# A nanobody against a DUF4279 domain

A tyrosine on one of the target's helices marked this site, with several residues of the starting nanobody gathered around its ring. The target was a DUF4279 domain-containing protein from Bacillaceae. All the structures and binding outcomes here were computed predictions, not laboratory measurements.

Target sequence: MIIFFMNQFKSILELNNIEERNMDHTSVMTYFEIKGDNFPIEYVTKLLEINPTNSYIKGEEIITTRKRKIIPIKRRYRTYTSWKLSTNYIETLDANKQAKEIIGSLLSKVNELIAIKRIYECEFVLMQVPIIENGCCSGIWYDQDVINFCSKIEASIEIDLFANPYESDWDLDD

Starting nanobody: QVQLVESGGGLVQVGGSLRLSCVVSGSISNILIMGWYRQAPGKRREMVADIFYNGITNYAGSVKGRFTISRDNAKKTSYLQMNNVKPEDTGVYYCRLYSSETYWGQGTQVTVSS

Backbone model:
Amino acid sequence: MIIFFMNQFKSILELNNIEERNMDHTSVMTYFEIKGDNFPIEYVTKLLEINPTNSYIKGEEIITTRKRKIIPIKRRYRTYTSWKLSTNYIETLDANKQAKEIIGSLLSKVNELIAIKRIYECEFVLMQVPIIENGCCSGIWYDQDVINFCSKIEASIEIDLFANPYESDWDLDD
Amino acid sequence: QVQLVESGGGLVQVGGSLRLSCVVSGSISNILIMGWYRQAPGKRREMVADIFYNGITNYAGSVKGRFTISRDNAKKTSYLQMNNVKPEDTGVYYCRLYSSETYWGQGTQVTVSS
Repeated sequence: MIIFFMNQFKSILELNNIEERNMDHTSVMTYFEIKGDNFPIEYVTKLLEINPTNSYIKGEEIITTRKRKIIPIKRRYRTYTSWKLSTNYIETLDANKQAKEIIGSLLSKVNELIAIKRIYECEFVLMQVPIIENGCCSGIWYDQDVINFCSKIEASIEIDLFANPYESDWDLDD
Repeated sequence: QVQLVESGGGLVQVGGSLRLSCVVSGSISNILIMGWYRQAPGKRREMVADIFYNGITNYAGSVKGRFTISRDNAKKTSYLQMNNVKPEDTGVYYCRLYSSETYWGQGTQVTVSS
């Protein structure tokens, strides 16, 4: 009796641990990016009334900590200025829903965005970064709300796709 | 058509003050950003100050604390108050605005002398 319940309990714990550690389901991260040579990040933040999730200035040193310390990391520097509004990685097959979430906070700022683009010569990108697990993908599509908004602000829509067919003994190099 | 007319340029002594004005004439609405740029001989045109329609401002580091941009939306006018001027402030000052497109003024000379 006790052995039977203990085995079943152990199996439930093992499944939960596997799911939490490995992110076994397809996930998507989405961001809106303003990029350019030299736009004033704090002024843009004030105009949009949105705090960026991440930002950096052209020429800033890229600080990277490697977990496998074999050789000194070369100094690298940002090649452009960036202002980003991002989601986390979310387990989903619905990339359009994430795109609508990001652009939702920007819908009232079309005039501000166009002015920023013209004055500071910026580029706009709606980026999606799906990580496909075990070939599980429902395709990526965008509704008219996403398409029309990106067209209004002259944003590109870009996808940086990763596909993990199975648990890999993978390459641990950067 | 739409015209931007700068005024108030001229000669000013080091440490002095000068006020530039830019008046927008013609049929234009929804002026989102007004700004001032400057160009010294042999150099690229650089931003000096911007002001959004709701009064939010941005300044180049070289003029912060010395220059003040303001605008009067009803008069379609922007102002650049230049205080404690330095020789490096010498150049041609251009008014710029954005509405549905970008417009530039013809520029006004500012010369800072000792």

Numbering ran sequentially along each chain, without an antibody scheme. The nanobody's CDR2 loop lay against that target tyrosine, Tyr43, while CDR1 and CDR3 met the target's helical stretch from Asn111 to Ile119. Below, the changed residues always belong to the nanobody and their contact partners to the target. Each trial began from the working design, the best found up to then.

## The two helical faces

Trial 1 changed Tyr53 to Lys and Tyr98 to Phe. Tyr53 had grazed Glu112, while Tyr98 rested on the target's Ile114, Ala115, Arg118 and Ile119. The modelled interaction got stronger, and both changes stayed. Phe98 kept all those partners, suggesting that the ring mattered more than the hydroxyl, and Lys53 made no lasting contact. The contacts did not explain the gain: the nanobody's Ile33 left Ala115, and its Arg96 lost hydrogen bonds to the target backbone.

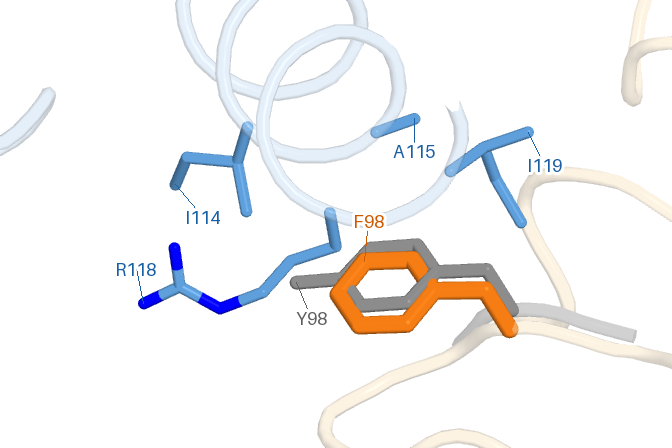
Tyr98 to Phe beside Ile114, Ala115, Arg118 and Ile119, with the old side chain gray, the new one orange and the target blue. The close-ups each come from a single predicted structure, whose polar contacts are dashed; the discussion ignores those that don't recur across predictions.

Trial 2 changed Ser29 to Asp, Ile56 to Leu and Asn58 to Leu. Ser29 had no settled partner. Ile56 lay against Tyr43, Lys46 and Leu47, with a backbone hydrogen bond to Tyr43, and Asn58 touched Pro40 and Tyr43. The variant scored above the working design and replaced it. Asp29 remained unengaged, Leu56 kept the old contacts, Leu58 additionally reached Tyr120, and the nanobody's Ile33 regained Ala115. Extra nonpolar contact may have helped, though no change was isolated.

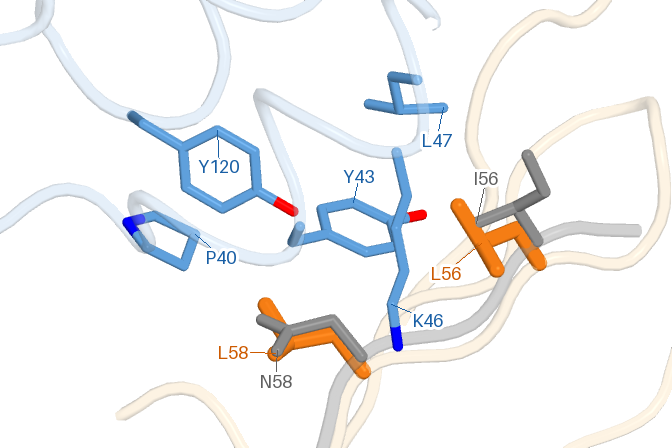
Ile56 to Leu and Asn58 to Leu, with Pro40, Tyr43, Lys46, Leu47 and Tyr120.

## CDR1 and the Tyr43 patch

Trial 3 changed Asn30 to Arg, Thr57 to Pro and Leu58 to Asn. Asn30 had brushed Asn111, Thr57 had brushed Tyr43, and Leu58 sat against Pro40, Tyr43 and Tyr120. The modelled interaction got weaker. Arg30 hydrogen-bonded to Asn111, Pro57 stayed peripheral and Asn58 lost Tyr120, a mixed picture that left the cause unclear.

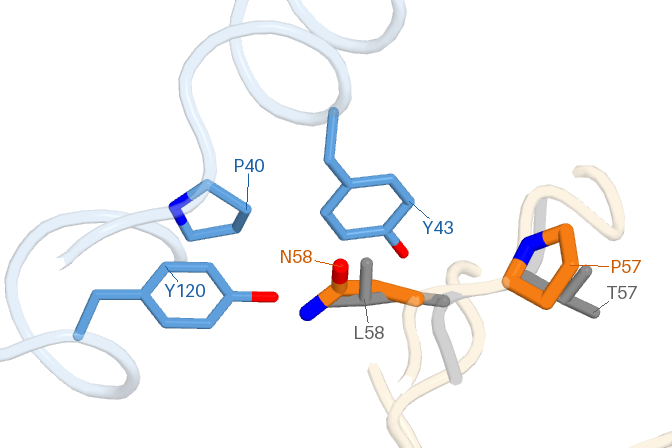
Leu58 to Asn and Thr57 to Pro near Pro40, Tyr43 and Tyr120.

Trial 4 combined Asn30 to Arg and Thr57 to Pro, both at the fringe, with Ile33 to Thr, whose isoleucine touched Ala115 and Ile119. This scored far below the working design. No reliable binding arrangement emerged, so contacts could not identify the cause.

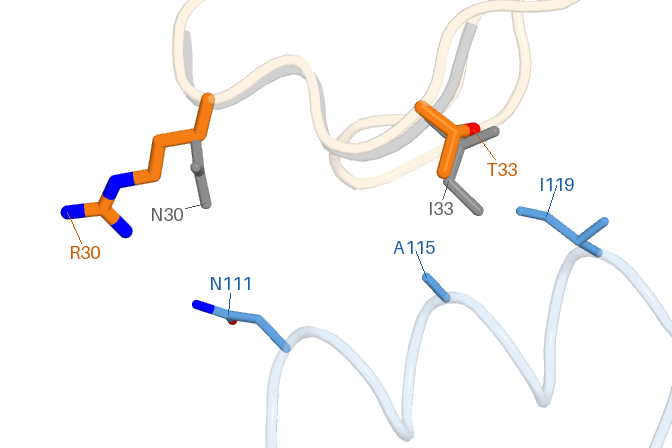
Ile33 to Thr and Asn30 to Arg, with Asn111, Ala115 and Ile119.

Trial 5 paired Ile33 to Thr with Leu58 to Asn, replacing nonpolar side chains beside Ala115 and Ile119 and beside Pro40, Tyr43 and Tyr120. The modelled interaction became much weaker. Thr33 kept only Ile119, and Asn58 left Pro40 but hydrogen-bonded to Tyr120. The nanobody's Asp50 switched its hydrogen bond from Tyr120 to Tyr43, Leu56 lost its backbone bond, and Phe98 lost Ile119. Although Arg96 regained a bond to Arg118, CDR2 seemed less well seated.

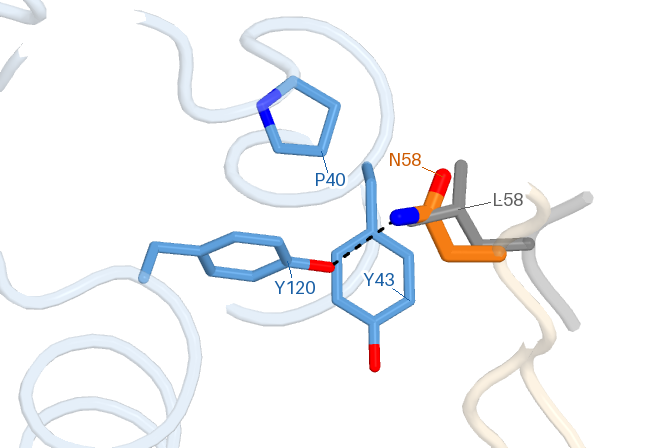
Leu58 to Asn beside Pro40, Tyr43 and Tyr120.

## Around Ala115, Ile119 and Tyr120

Trial 6 changed Leu32 to Tyr, Phe52 to Arg and Arg96 to Glu. Leu32 had touched Asn111 and Ala115, Phe52 had met Leu47 and Glu112, and Arg96 lay on Ile119. The variant scored far below the working design, and its placement was uncertain. Arginine might have paired with Glu112, but its charge probably suited neighboring Leu47 poorly.

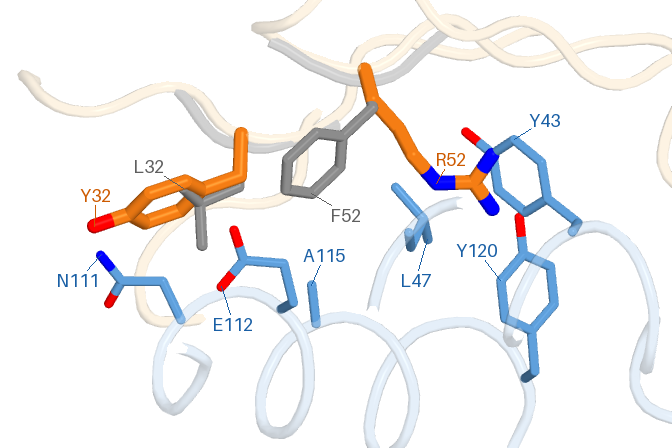
Phe52 to Arg and Leu32 to Tyr, overlaid on the earlier pose near Leu47, Asn111, Glu112 and Ala115.

Trial 7 changed Phe52 to Leu, Arg96 to Ser and Phe98 to Ser. The first had covered Leu47 and Glu112, the second Ile119, and the third Ile114, Ala115, Arg118 and Ile119. A much weaker modelled interaction followed, without a dependable pose. Shrinking all three plausibly removed too much contact surface.

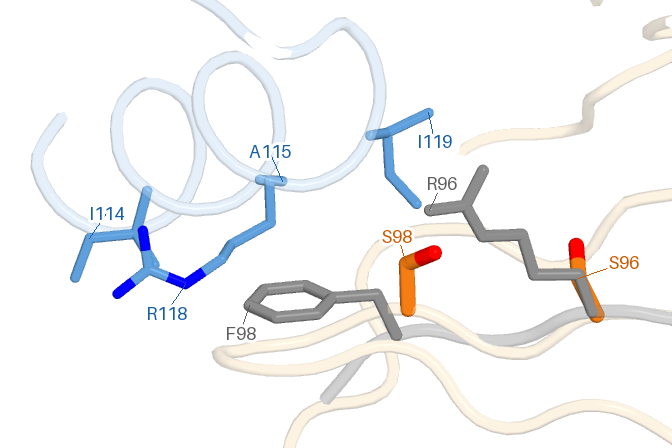
Phe98 to Ser and Arg96 to Ser, overlaid on the earlier pose with Ile114, Ala115, Arg118 and Ile119.

Trial 8 changed Asn30 to Arg, near Asn111, and Leu58 to Asn, against Pro40, Tyr43 and Tyr120. It scored far below the working design. Arg30 only skimmed Asn111, while Asn58 kept Pro40 and Tyr43 and hydrogen-bonded to Tyr120. Those contacts hardly explained the drop. Trial 3, differing only by Pro57, had lost less, hinting that position 57 mattered.

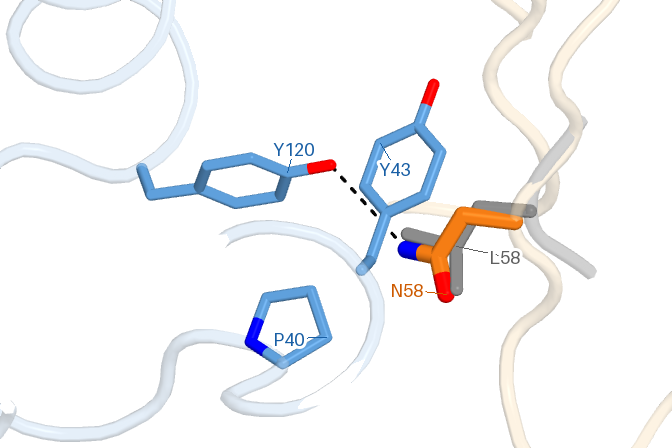
Leu58 to Asn, shown with Pro40, Tyr43 and Tyr120.

Trial 9 changed Leu32 to Met, beside Asn111 and Ala115; Phe52 to Ile, beside Leu47 and Glu112; and Leu58 to Phe, beside Pro40, Tyr43 and Tyr120. The modelled interaction weakened sharply, leaving no trustworthy pose. All the replacements were nonpolar, so shape probably mattered as well as hydrophobicity.

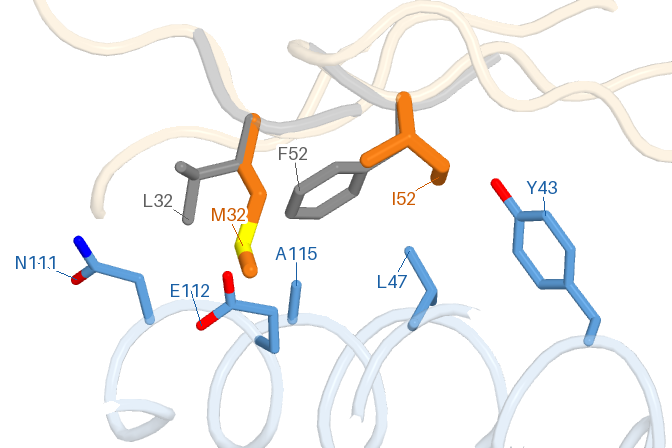
Leu32 to Met and Phe52 to Ile, overlaid on the earlier pose near Leu47, Asn111, Glu112 and Ala115.

Trial 10 changed Phe52 to Lys, Arg96 to Lys and Phe98 to Trp. Phe52 had met Leu47 and Glu112, while Arg96 touched Ile119 and Phe98 covered the helix around Ala115. The result scored far below the working design and could not be placed reliably. Every replacement of Phe52 had removed its ring, a possible shared cause, though always amid other changes.

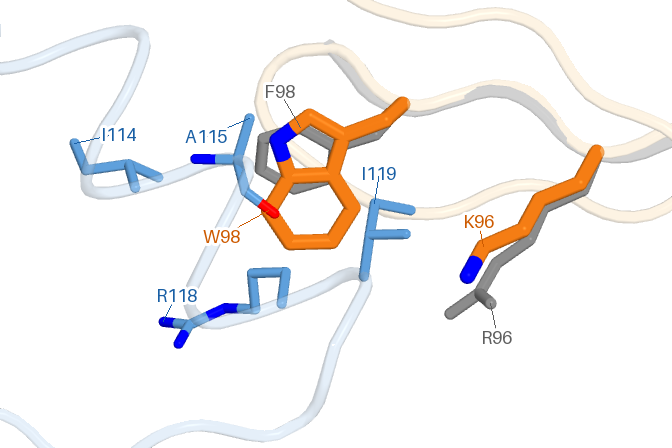
Phe98 to Trp and Arg96 to Lys, overlaid on the earlier pose with Ile114, Ala115, Arg118 and Ile119.

Trial 11 changed Asp50 to Phe, Ile51 to Val and Phe98 to Trp. Asp50 had hydrogen-bonded to Tyr120, Ile51 had grazed Tyr43, and Phe98 covered the helix around Ala115. The modelled interaction got much weaker, with the pose unresolved. Phenylalanine could not make aspartate's hydrogen bond, and tryptophan may have crowded the helix.

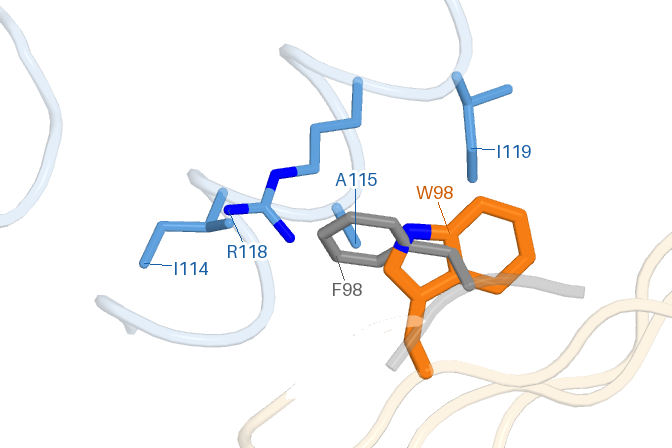
Phe98 to Trp beside Ile114, Ala115, Arg118 and Ile119.

Trial 12 changed Asp50 to Gly, Leu58 to Lys and Phe98 to Lys. The first two had shared Tyr120, and the third lay across Ile114, Ala115, Arg118 and Ile119. This variant scored far below the working design, with no convincing pose. Likely costs included the missing hydrogen-bond acceptor and a positive charge beside Arg118.

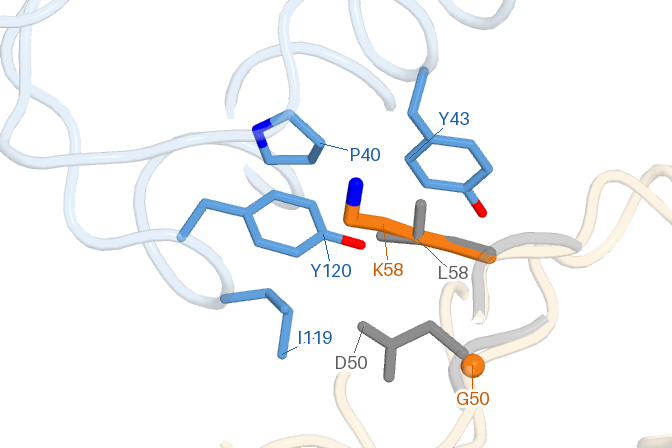
Leu58 to Lys and Asp50 to Gly, overlaid on the earlier pose with Pro40, Tyr43, Ile119 and Tyr120.

## The CDR2 stretch and its neighbors

Trial 13 changed Ile33 to Thr, Thr57 to Gly and Leu58 to Asn. Ile33 had touched Ala115 and Ile119, Thr57 had grazed Tyr43, and Leu58 met Pro40, Tyr43 and Tyr120. The modelled interaction got much stronger, and this became the working design. Thr33 kept Ile119, while Asn58 touched Pro40 and Tyr43 and hydrogen-bonded to Tyr120. The nanobody's Phe98 lost Ile119, but its Phe52 gained Asn111 and Ala115.

Only Gly57 separated this variant from trial 5, so it made the difference in this setting, despite scarcely reaching Tyr43. Removing threonine's branched side chain may have let CDR2 settle differently, which could also explain proline's advantage over threonine in trials 3 and 8.

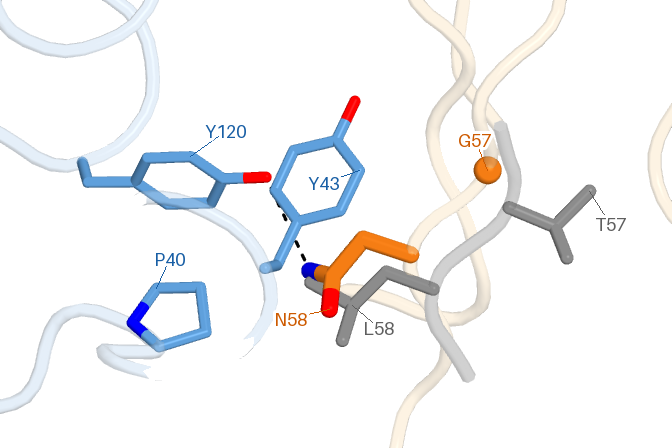
Leu58 to Asn and Thr57 to Gly near Pro40, Tyr43 and Tyr120.

Trial 14 changed Leu32 to Trp, Asn54 to Ile and Leu56 to Phe. Leu32 had met Asn111 and Ala115, Asn54 had brushed Leu47, and Leu56 lay on Tyr43, Lys46 and Leu47. It scored far below the new working design, and no dependable pose appeared. The added bulk may have exceeded the available room.

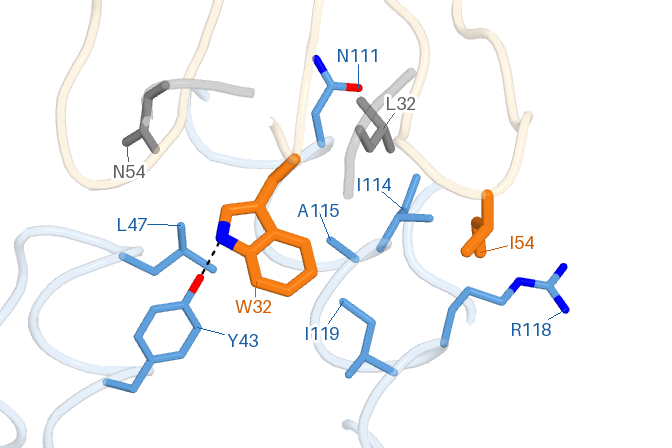
Leu32 to Trp and Asn54 to Ile, with Tyr43, Leu47, Asn111 and Ala115.

Trial 15 changed Leu56 to Tyr, against Tyr43, Lys46 and Leu47, and Arg96 to Ile, where arginine now only skimmed Arg118 and Ile119. The modelled interaction got weaker. Tyr56 preserved leucine's contacts and backbone bond, while Ile96 had no consistent partner. A ring could apparently fit at 56, but which change caused the loss was unclear.

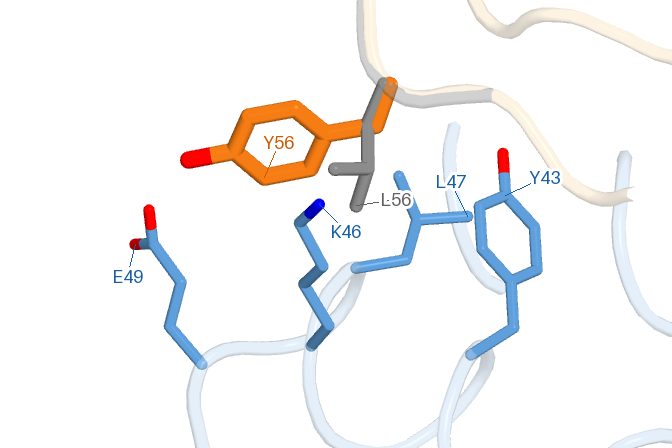
Leu56 to Tyr beside Tyr43, Lys46, Leu47 and Glu49.

Trial 16 changed Leu56 to Thr and Gly57 to Thr, the former lying on Tyr43, Lys46 and Leu47, the latter just reaching Tyr43. The variant scored far below the working design, its placement uncertain. Less nonpolar surface at 56 and threonine's return at 57 were both plausible causes.

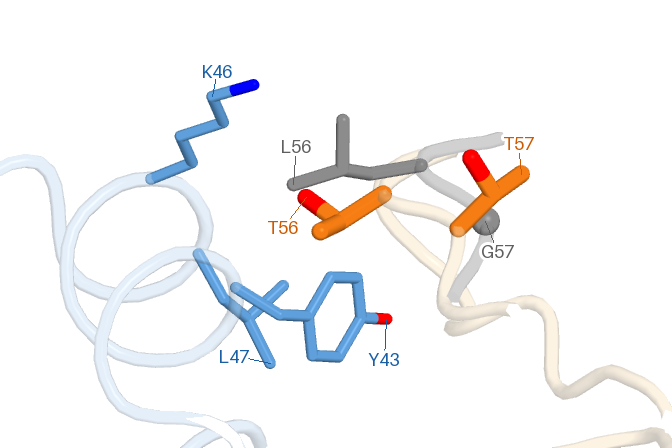
Leu56 to Thr and Gly57 to Thr, overlaid on the earlier pose with Tyr43, Lys46 and Leu47.

Trial 17 changed Thr33 to Tyr, Asn58 to Pro and Arg96 to Phe. Thr33 had touched Ile119, Asn58 had met Pro40 and Tyr43 while bonding to Tyr120, and Arg96 skimmed Arg118 and Ile119. The modelled interaction became far weaker and yielded no reliable pose. Proline could not supply that hydrogen bond, and two new rings may have crowded Ile119.

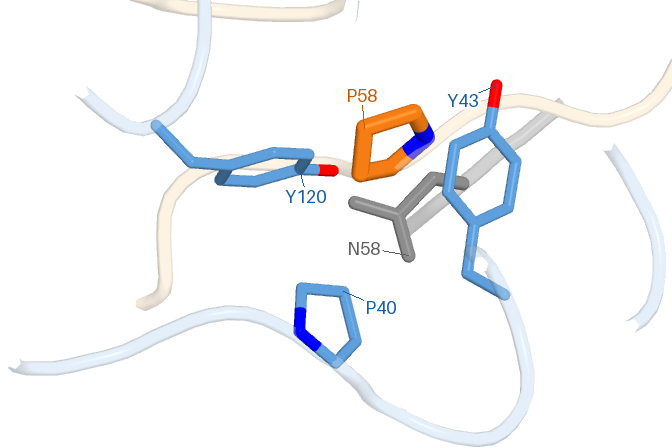
Asn58 to Pro near Pro40, Tyr43 and Tyr120.

Trial 18 changed Thr33 to Val, beside Ile119; Gly57 to Thr, near Tyr43; and Phe98 to Tyr, on Ile114, Ala115 and Arg118. It scored far below the working design. All three kept their contacts, and the nanobody's Arg96 gained a hydrogen bond to the backbone of Arg118, but its Phe52 lost Asn111. Threonine at 57 was again a suspect, though not isolated.

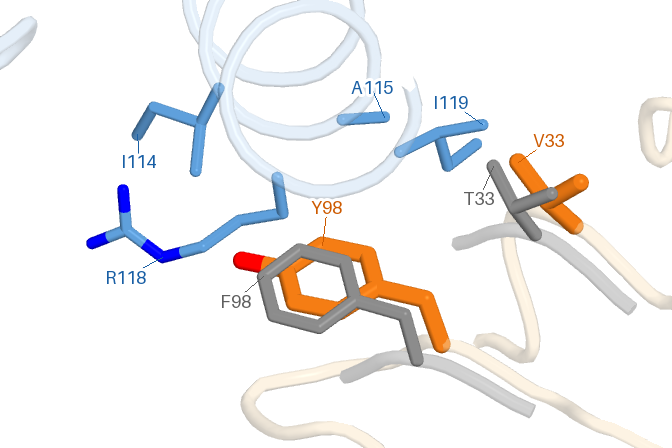
Phe98 to Tyr and Thr33 to Val, with Ile114, Ala115, Arg118 and Ile119.

## The whole interface

The best design came from trial 13 and scored far above the start, with a confidently predicted interface. It carried Asp29, Thr33, Lys53, Leu56, Gly57 and Phe98, while position 58 had returned to asparagine.

Final nanobody: QVQLVESGGGLVQVGGSLRLSCVVSGSIDNILTMGWYRQAPGKRREMVADIFKNGLGNYAGSVKGRFTISRDNAKKTSYLQMNNVKPEDTGVYYCRLFSSETYWGQGTQVTVSS

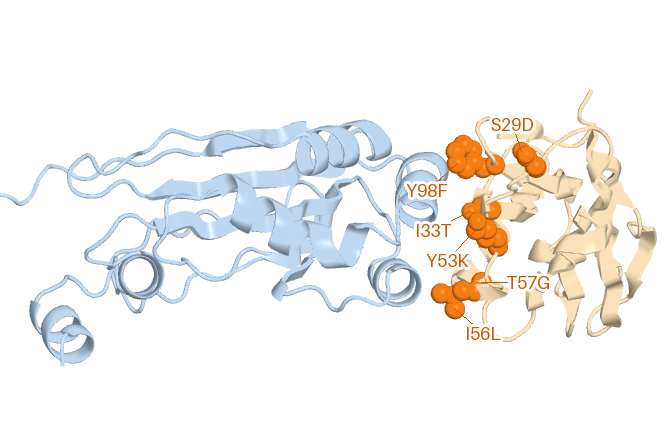
The final complex, with the target pale blue, the nanobody pale orange and side chains differing from the start as orange spheres.

For this target, the predictions favored nonpolar cover for its helices and polar partners for its Tyr120. On the nanobody, that meant Phe52 spanning Leu47, Asn111, Glu112 and Ala115, and Phe98 over Ile114, Ala115 and Arg118. Leu32 suited Asn111 and Ala115, compact Thr33 suited Ile119, and Leu56 lay along Tyr43, Lys46 and Leu47 with a backbone hydrogen bond to Tyr43. Asp50 and Asn58 hydrogen-bonded to Tyr120, with asparagine favored when glycine preceded it at 57.

The predictions argued against restoring Thr57 in that setting. More tentatively, since these changes came in groups, they disfavored removing the ring at 52 or the acceptor at 50, adding large rings at 32 or 33, and placing serine, lysine or tryptophan at 98.